The starting design was an 87-residue minibinder that rested its second and third helices, and the loop after them, against a largely helical stretch near the N-terminus of a bacterial polymerase nucleotidyl transferase domain-containing protein. All structures and binding effects described here were computed, and none was measured.

Target: MSLPEAEILFRFGSANRRRRRLALRLRRWIVLGRKIGATRLLVDGSFVTAKAEPHDVDTVILLPQDFSRQLEQKHAPALELEKMLTNRRPEEIFAAEDDTDWEEWVMFFSQTREIDRRRKGLVEVRL

Starting design: NKKKKNKKNSFDHKTMQRIMKKMLEDTKKQPELAEKFAKFYEAYLKLVEKQEDDDNPYVTEKEFKEMLKKAKMDNPDEYLKKAKKLQ

From the binder's second helix, Q17, M20, K21 and L24 gathered around the target's F10, as did F37 and Y41 from the third. Farther along, the binder's L45 lay against the target's R20, A23 and L24. The binder's acidic E35, E42, E49 and D54 formed salt bridges with a series of target arginines: R17, R21, R27 and R34.

Trial 1 made the substitution A34E in the binder's third helix, where the alanine only grazed the target's A6. The variant was predicted to bind better than the starting design. The glutamate lay against the target's P4 and A6 and hydrogen-bonded to the backbone of E5 and A6. Backbone amides at the start of a helix lack their usual partners, so the carboxylate probably helped by capping this target helix. The variant became the working design.

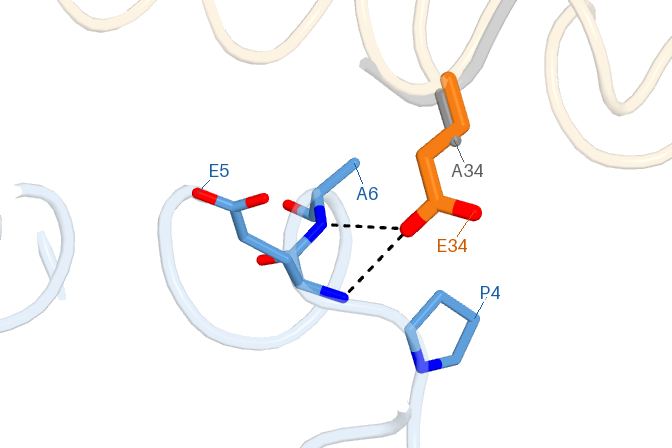
Close-up of A34E beside the target's P4, E5 and A6, with the old side chain in gray, the new one in orange and target residues in blue. Dashes in these pictures mark polar contacts in a single prediction; the text follows the consensus of the predictions, so the two can differ.

Trial 2 tested Q17L in the second helix, where the glutamine touched the target's F10 and hydrogen-bonded to S14. Predicted recognition of the target was about equal to that of the working design. Leucine kept the F10 contact and gave up the hydrogen bond, while the binder's H13 and Y41 each gained one to S14, perhaps in compensation. The glutamine stayed.

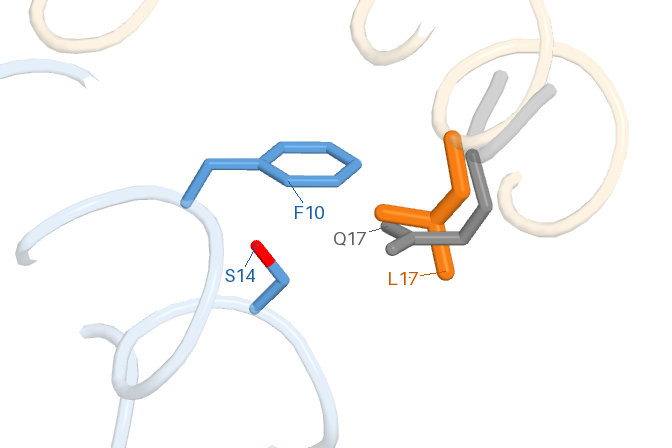
Close-up of Q17L with the target's F10 and S14.

Trial 3 introduced D54E in the loop, where the aspartate lay against the target's R17, formed a salt bridge with it and made a backbone hydrogen bond to R20. Modelled affinity stayed roughly level. Glutamate reproduced all of these interactions, so its extra length apparently added nothing, and it was not adopted.

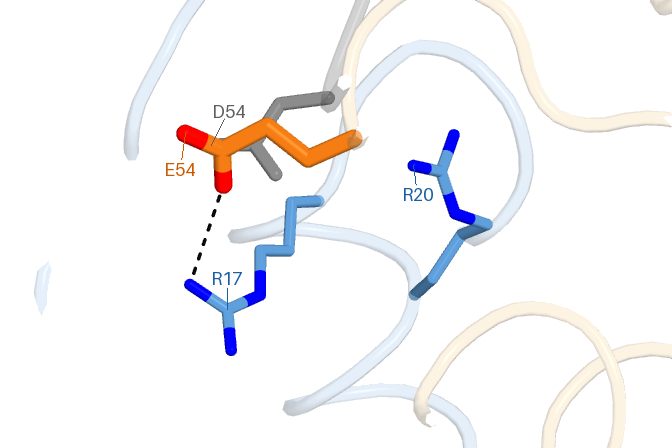
Close-up of D54E with the target's R17 and R20.

Trial 4 tried E35W in the third helix. The glutamate bridged to the target's R27 and R34 but also sat near the like-charged E5. In terms of predicted binding, this was neither a gain nor a loss. Tryptophan found no lasting contact with the target. Losing the attraction and the repulsion together may have balanced out, or these exposed charges may have mattered little. The working design kept E35.

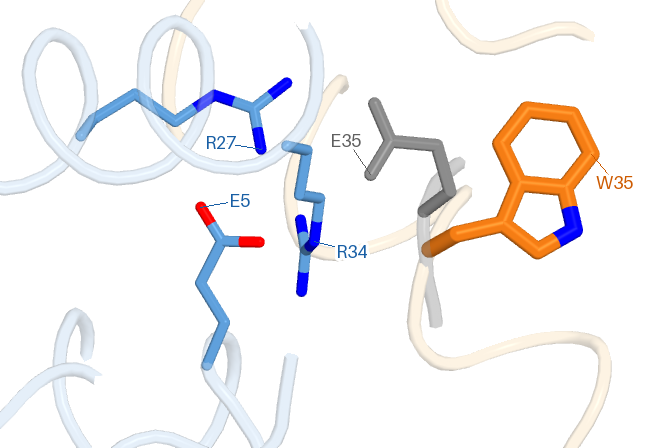
Close-up of E35W with the target's E5, R27 and R34.

Trial 5 combined Y41I and E49D, both in the third helix. The tyrosine lay against the target's L9, F10 and S14 and hydrogen-bonded to the backbone of L9, G13 and S14. The glutamate formed salt bridges with the target's R17 and R21, along with a backbone hydrogen bond to R17. The variant was expected to bind about as well as the working design. Isoleucine touched A6 and L9 without any hydrogen bonds, and aspartate kept both salt bridges. This suggested that the tyrosine's hydroxyl was dispensable, although opposing effects of the two substitutions could not be excluded. Neither was retained.

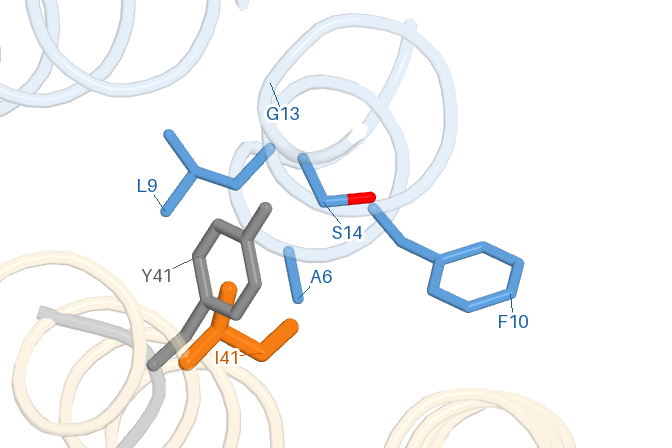
Close-up of Y41I with the target's A6, L9, F10, G13 and S14.

Trial 6 made A38V in the third helix, where the alanine made only glancing contact with the target's E5 and R27. The computed effect on binding was beneficial. Valine settled against the target's E5, A6 and R27. Its two methyl groups likely filled space that alanine had left open, without bringing a charge between an acidic and a basic neighbor. V38 joined E34 in the working design.

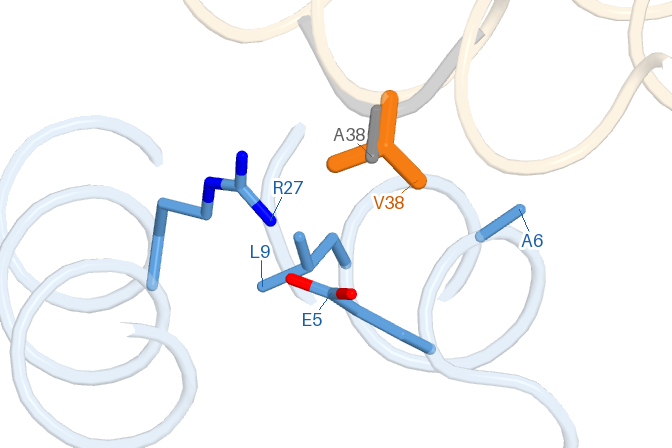
Close-up of A38V with the target's E5, A6, L9 and R27.

Trial 7 tested K21R in the second helix, where the lysine rested on the target's F10. The variant was predicted to recognize the target about as well as the working design. Arginine rested on the same ring, and a new salt bridge between the binder's K28 and the target's E7 brought no evident benefit. Either long side chain seemed able to cover F10, and the lysine remained.

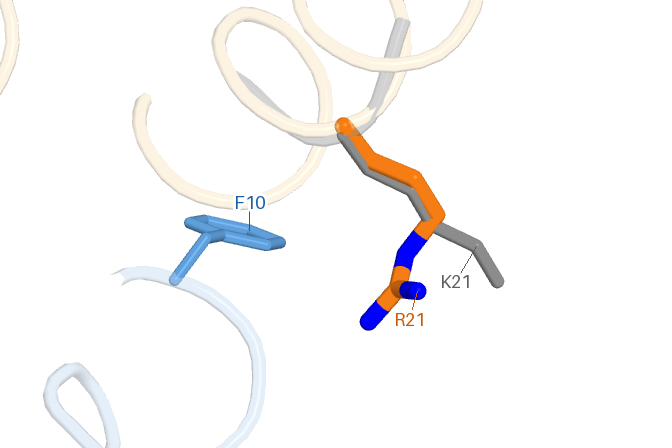
Close-up of K21R with the target's F10.

Trial 8 introduced L45F in the third helix, where the leucine contacted the target's R20 and L24. Predicted affinity held about steady. The ring kept those partners and also reached the target's G13, S14 and A23, but the binder's F37 lost touch with A6 and F10, and its Q17 with F10. The larger residue may simply have traded contact in one place for contact in another. It was not carried forward.

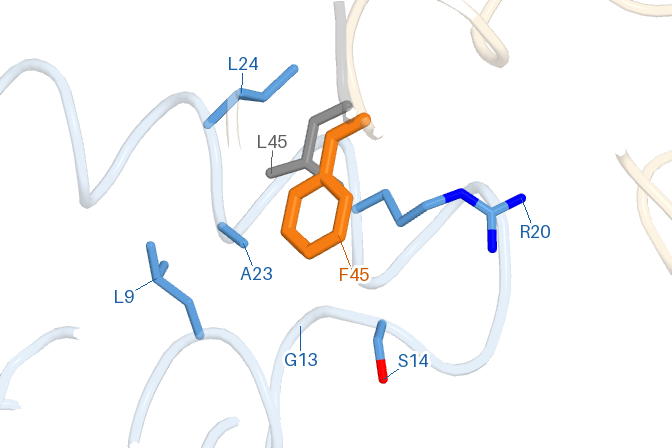
Close-up of L45F with the target's L9, G13, S14, R20, A23 and L24.

Trial 9 tried V38K, replacing the valine that sat against the target's E5, A6 and R27. For predicted binding, this was a large step backward from the working design. Lysine formed a salt bridge with E5 but brought its positive charge close to the target's R27 and R34. The binder's E34 also lost its hydrogen bonds to the target backbone, and its F37 lost contact with F10. Repulsion and the disturbed helix cap probably outweighed the new ion pair, so valine stayed.

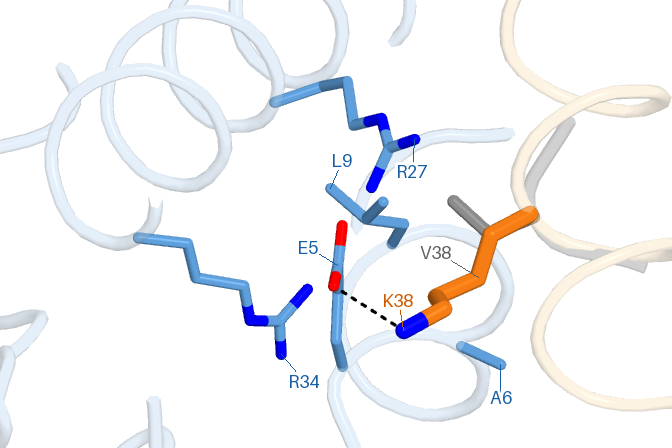
Close-up of V38K with the target's E5, A6, L9, R27 and R34.

Trial 10 made E49S. In the working design, this glutamate lay against the target's R21, formed a salt bridge with it and made a backbone hydrogen bond to R17. The variant was modelled as an equally effective binder. Serine only brushed R17, and the binder's Q51 lost its own hydrogen bond to that arginine. The interactions at this edge thus appeared to contribute little, as is common for salt bridges open to water. E49 was kept.

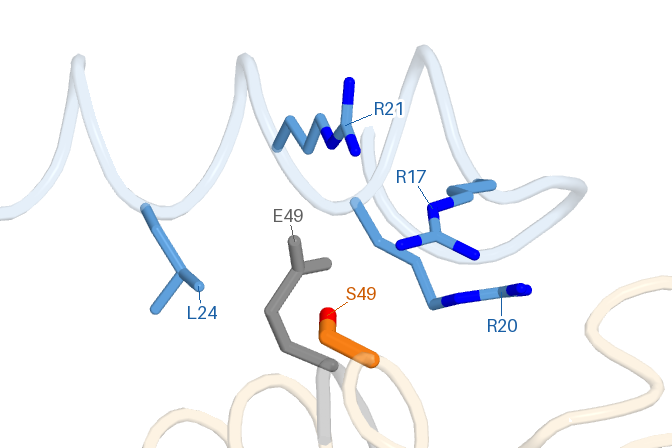
Close-up of E49S with the target's R17, R20, R21 and L24.

Trial 11 tested Q17T, again removing the glutamine that touched the target's F10 and hydrogen-bonded to S14. The computed effect was inconsequential. The shorter threonine hardly reached F10, and the binder's H13 and Y41 gained hydrogen bonds to S14, as they had with leucine. Neither of the glutamine's interactions looked essential, but the working design was left as it was.

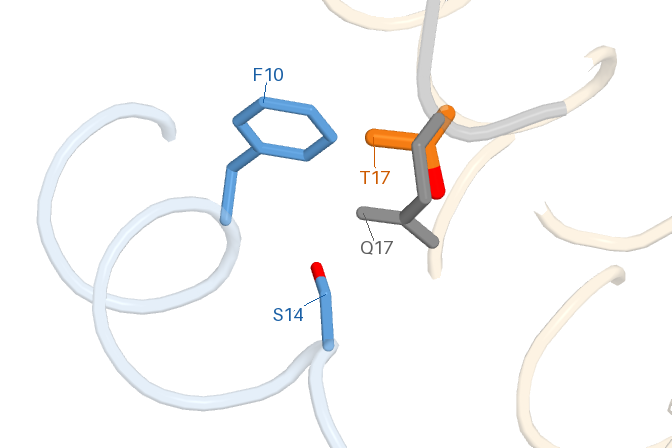
Close-up of Q17T with the target's F10 and S14.

Trial 12 introduced K39S in the third helix, where the lysine just skimmed the target's R27. Predicted recognition matched that of the working design. Serine made no persistent contact, and removing a positive charge near the arginine did not help, presumably because the position was too peripheral. The substitution was set aside.

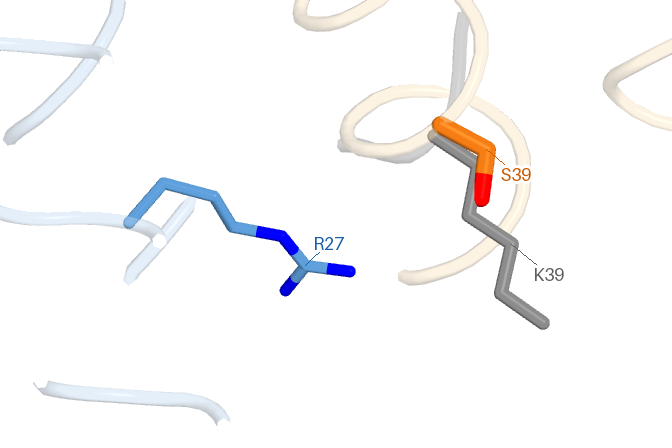
Close-up of K39S with the target's R27.

Trial 13 tried F37Q in the third helix, where the phenylalanine lay against the target's A6 and F10. Predicted affinity fell sharply. The variant could not be placed reliably on the target, so no new contacts could be read. A polar amide was probably a poor replacement for the ring in this nonpolar cluster, and it may also have loosened the binder's own helix packing. F37 was retained.

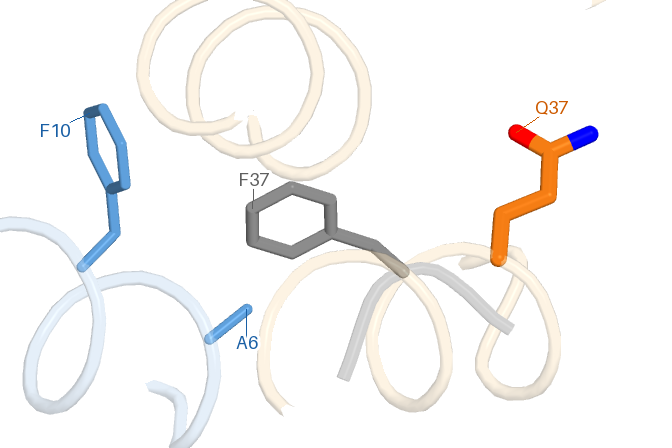
Close-up of F37Q, with the variant laid onto the earlier design's pose, beside the target's A6 and F10.

Trial 14 paired E34K with L45V. The glutamate touched the target's A6 and hydrogen-bonded to the backbone of E5 and A6, while the leucine contacted the target's R20 and L24. In terms of modelled binding, the pair was a major setback. Valine kept both of the leucine's partners, whereas lysine lost the backbone bonds and ended up near the target's like-charged R126. The binder's Q17 and Y41 also came away from F10. Loss of the helix cap was a plausible cause, but neither substitution was tested alone, and both were dropped.

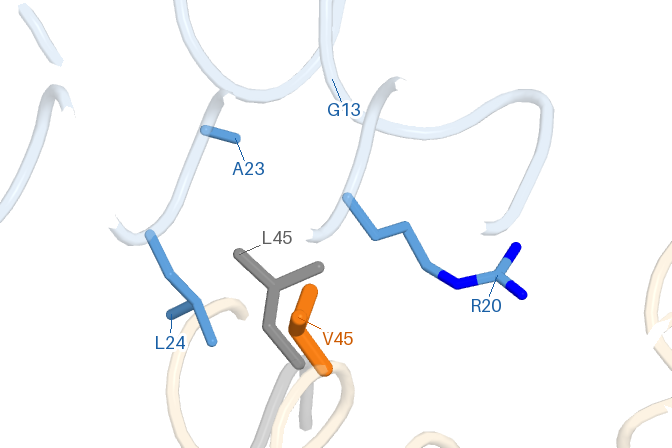
Close-up of L45V with the target's G13, R20, A23 and L24.

Trial 15 combined Y41F and D54P. The tyrosine contacted the target's L9, F10 and S14 and hydrogen-bonded to the nearby backbone, and the aspartate held a salt bridge with the target's R17 and a backbone hydrogen bond to R20. The variant was predicted to be a stronger binder than the working design. Phenylalanine kept the ring contacts without the hydrogen bonds. Proline gave up the salt bridge but still lay against R17 and kept the backbone bond to R20. The binder's H13 also gained contact and a hydrogen bond with the target's A15. Not having to bury a hydroxyl, or a stiffer loop, might explain the gain, but the credit could not be divided. Both substitutions entered the working design.

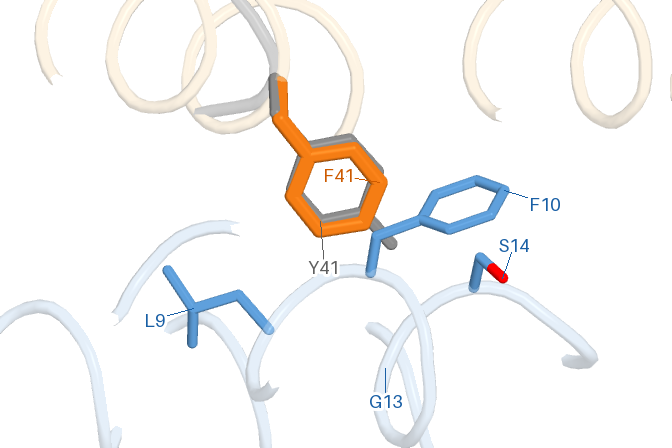
Close-up of Y41F with the target's L9, F10, G13 and S14.

Trial 16 made Q17I, at a glutamine that now only hydrogen-bonded to the target's S14. The computed effect on binding was negligible. Isoleucine restored contact with the target's F10, while the binder's H13 shifted from A15 to hydrogen bonds with the target's S14 and R20. As with leucine and threonine, the neighborhood seemed to adjust at little cost, and glutamine stayed.

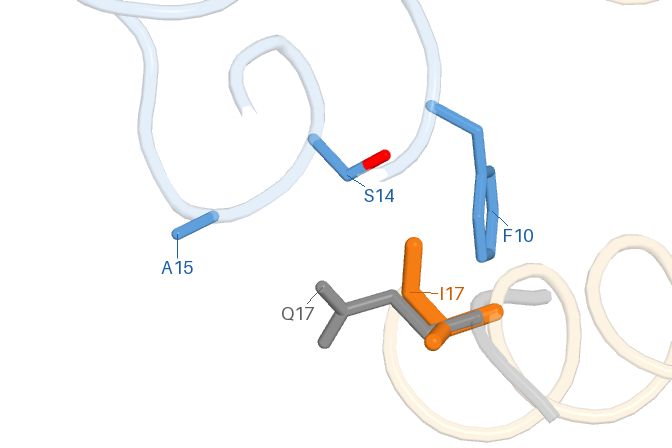
Close-up of Q17I with the target's F10, S14 and A15.

The best design overall was the one from trial 15, carrying A34E, A38V, Y41F and D54P. It was predicted to bind far better than the starting design, and its interface was modelled with confidence.

Final design: NKKKKNKKNSFDHKTMQRIMKKMLEDTKKQPELEEKFVKFFEAYLKLVEKQEDPDNPYVTEKEFKEMLKKAKMDNPDEYLKKAKKLQ

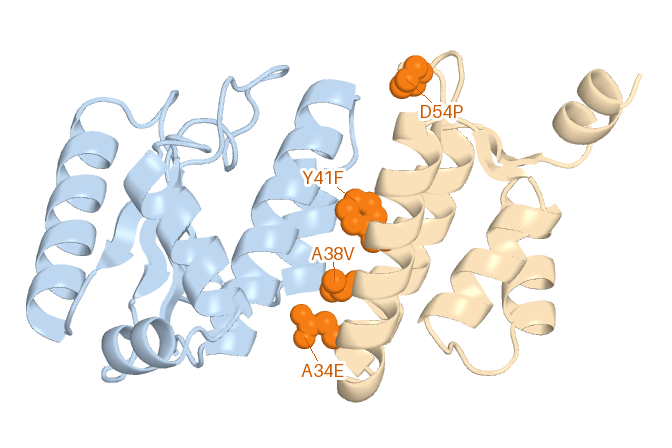
The whole final complex, with the target in pale blue, the binder in pale orange and the side chains that differ from the start as orange spheres.

The predictions favored a binder that covered the target's A6, L9 and F10 with nonpolar side chains and capped the start of that helix. The clearest preferences lay on the binder's third helix: glutamate at 34 to meet the backbone of the target's E5 and A6, phenylalanine at 37 against A6 and F10, and a compact, uncharged valine at 38 between E5 and R27. Phenylalanine at 41 and proline at 54 were favored as a pair. The binder's M20 and L24 also covered F10, and its E42 bridged to the target's R27, but these were never varied.

Binder positions 17, 21, 35, 39 and 49 tolerated the replacements tried, and extra bulk at 45 brought no net gain. Individual salt bridges appeared to count for less than close fit and the helix cap. The predictions argued against a polar residue in place of F37, against positive charge at 38 near the target's arginines and, less certainly, against lysine at 34.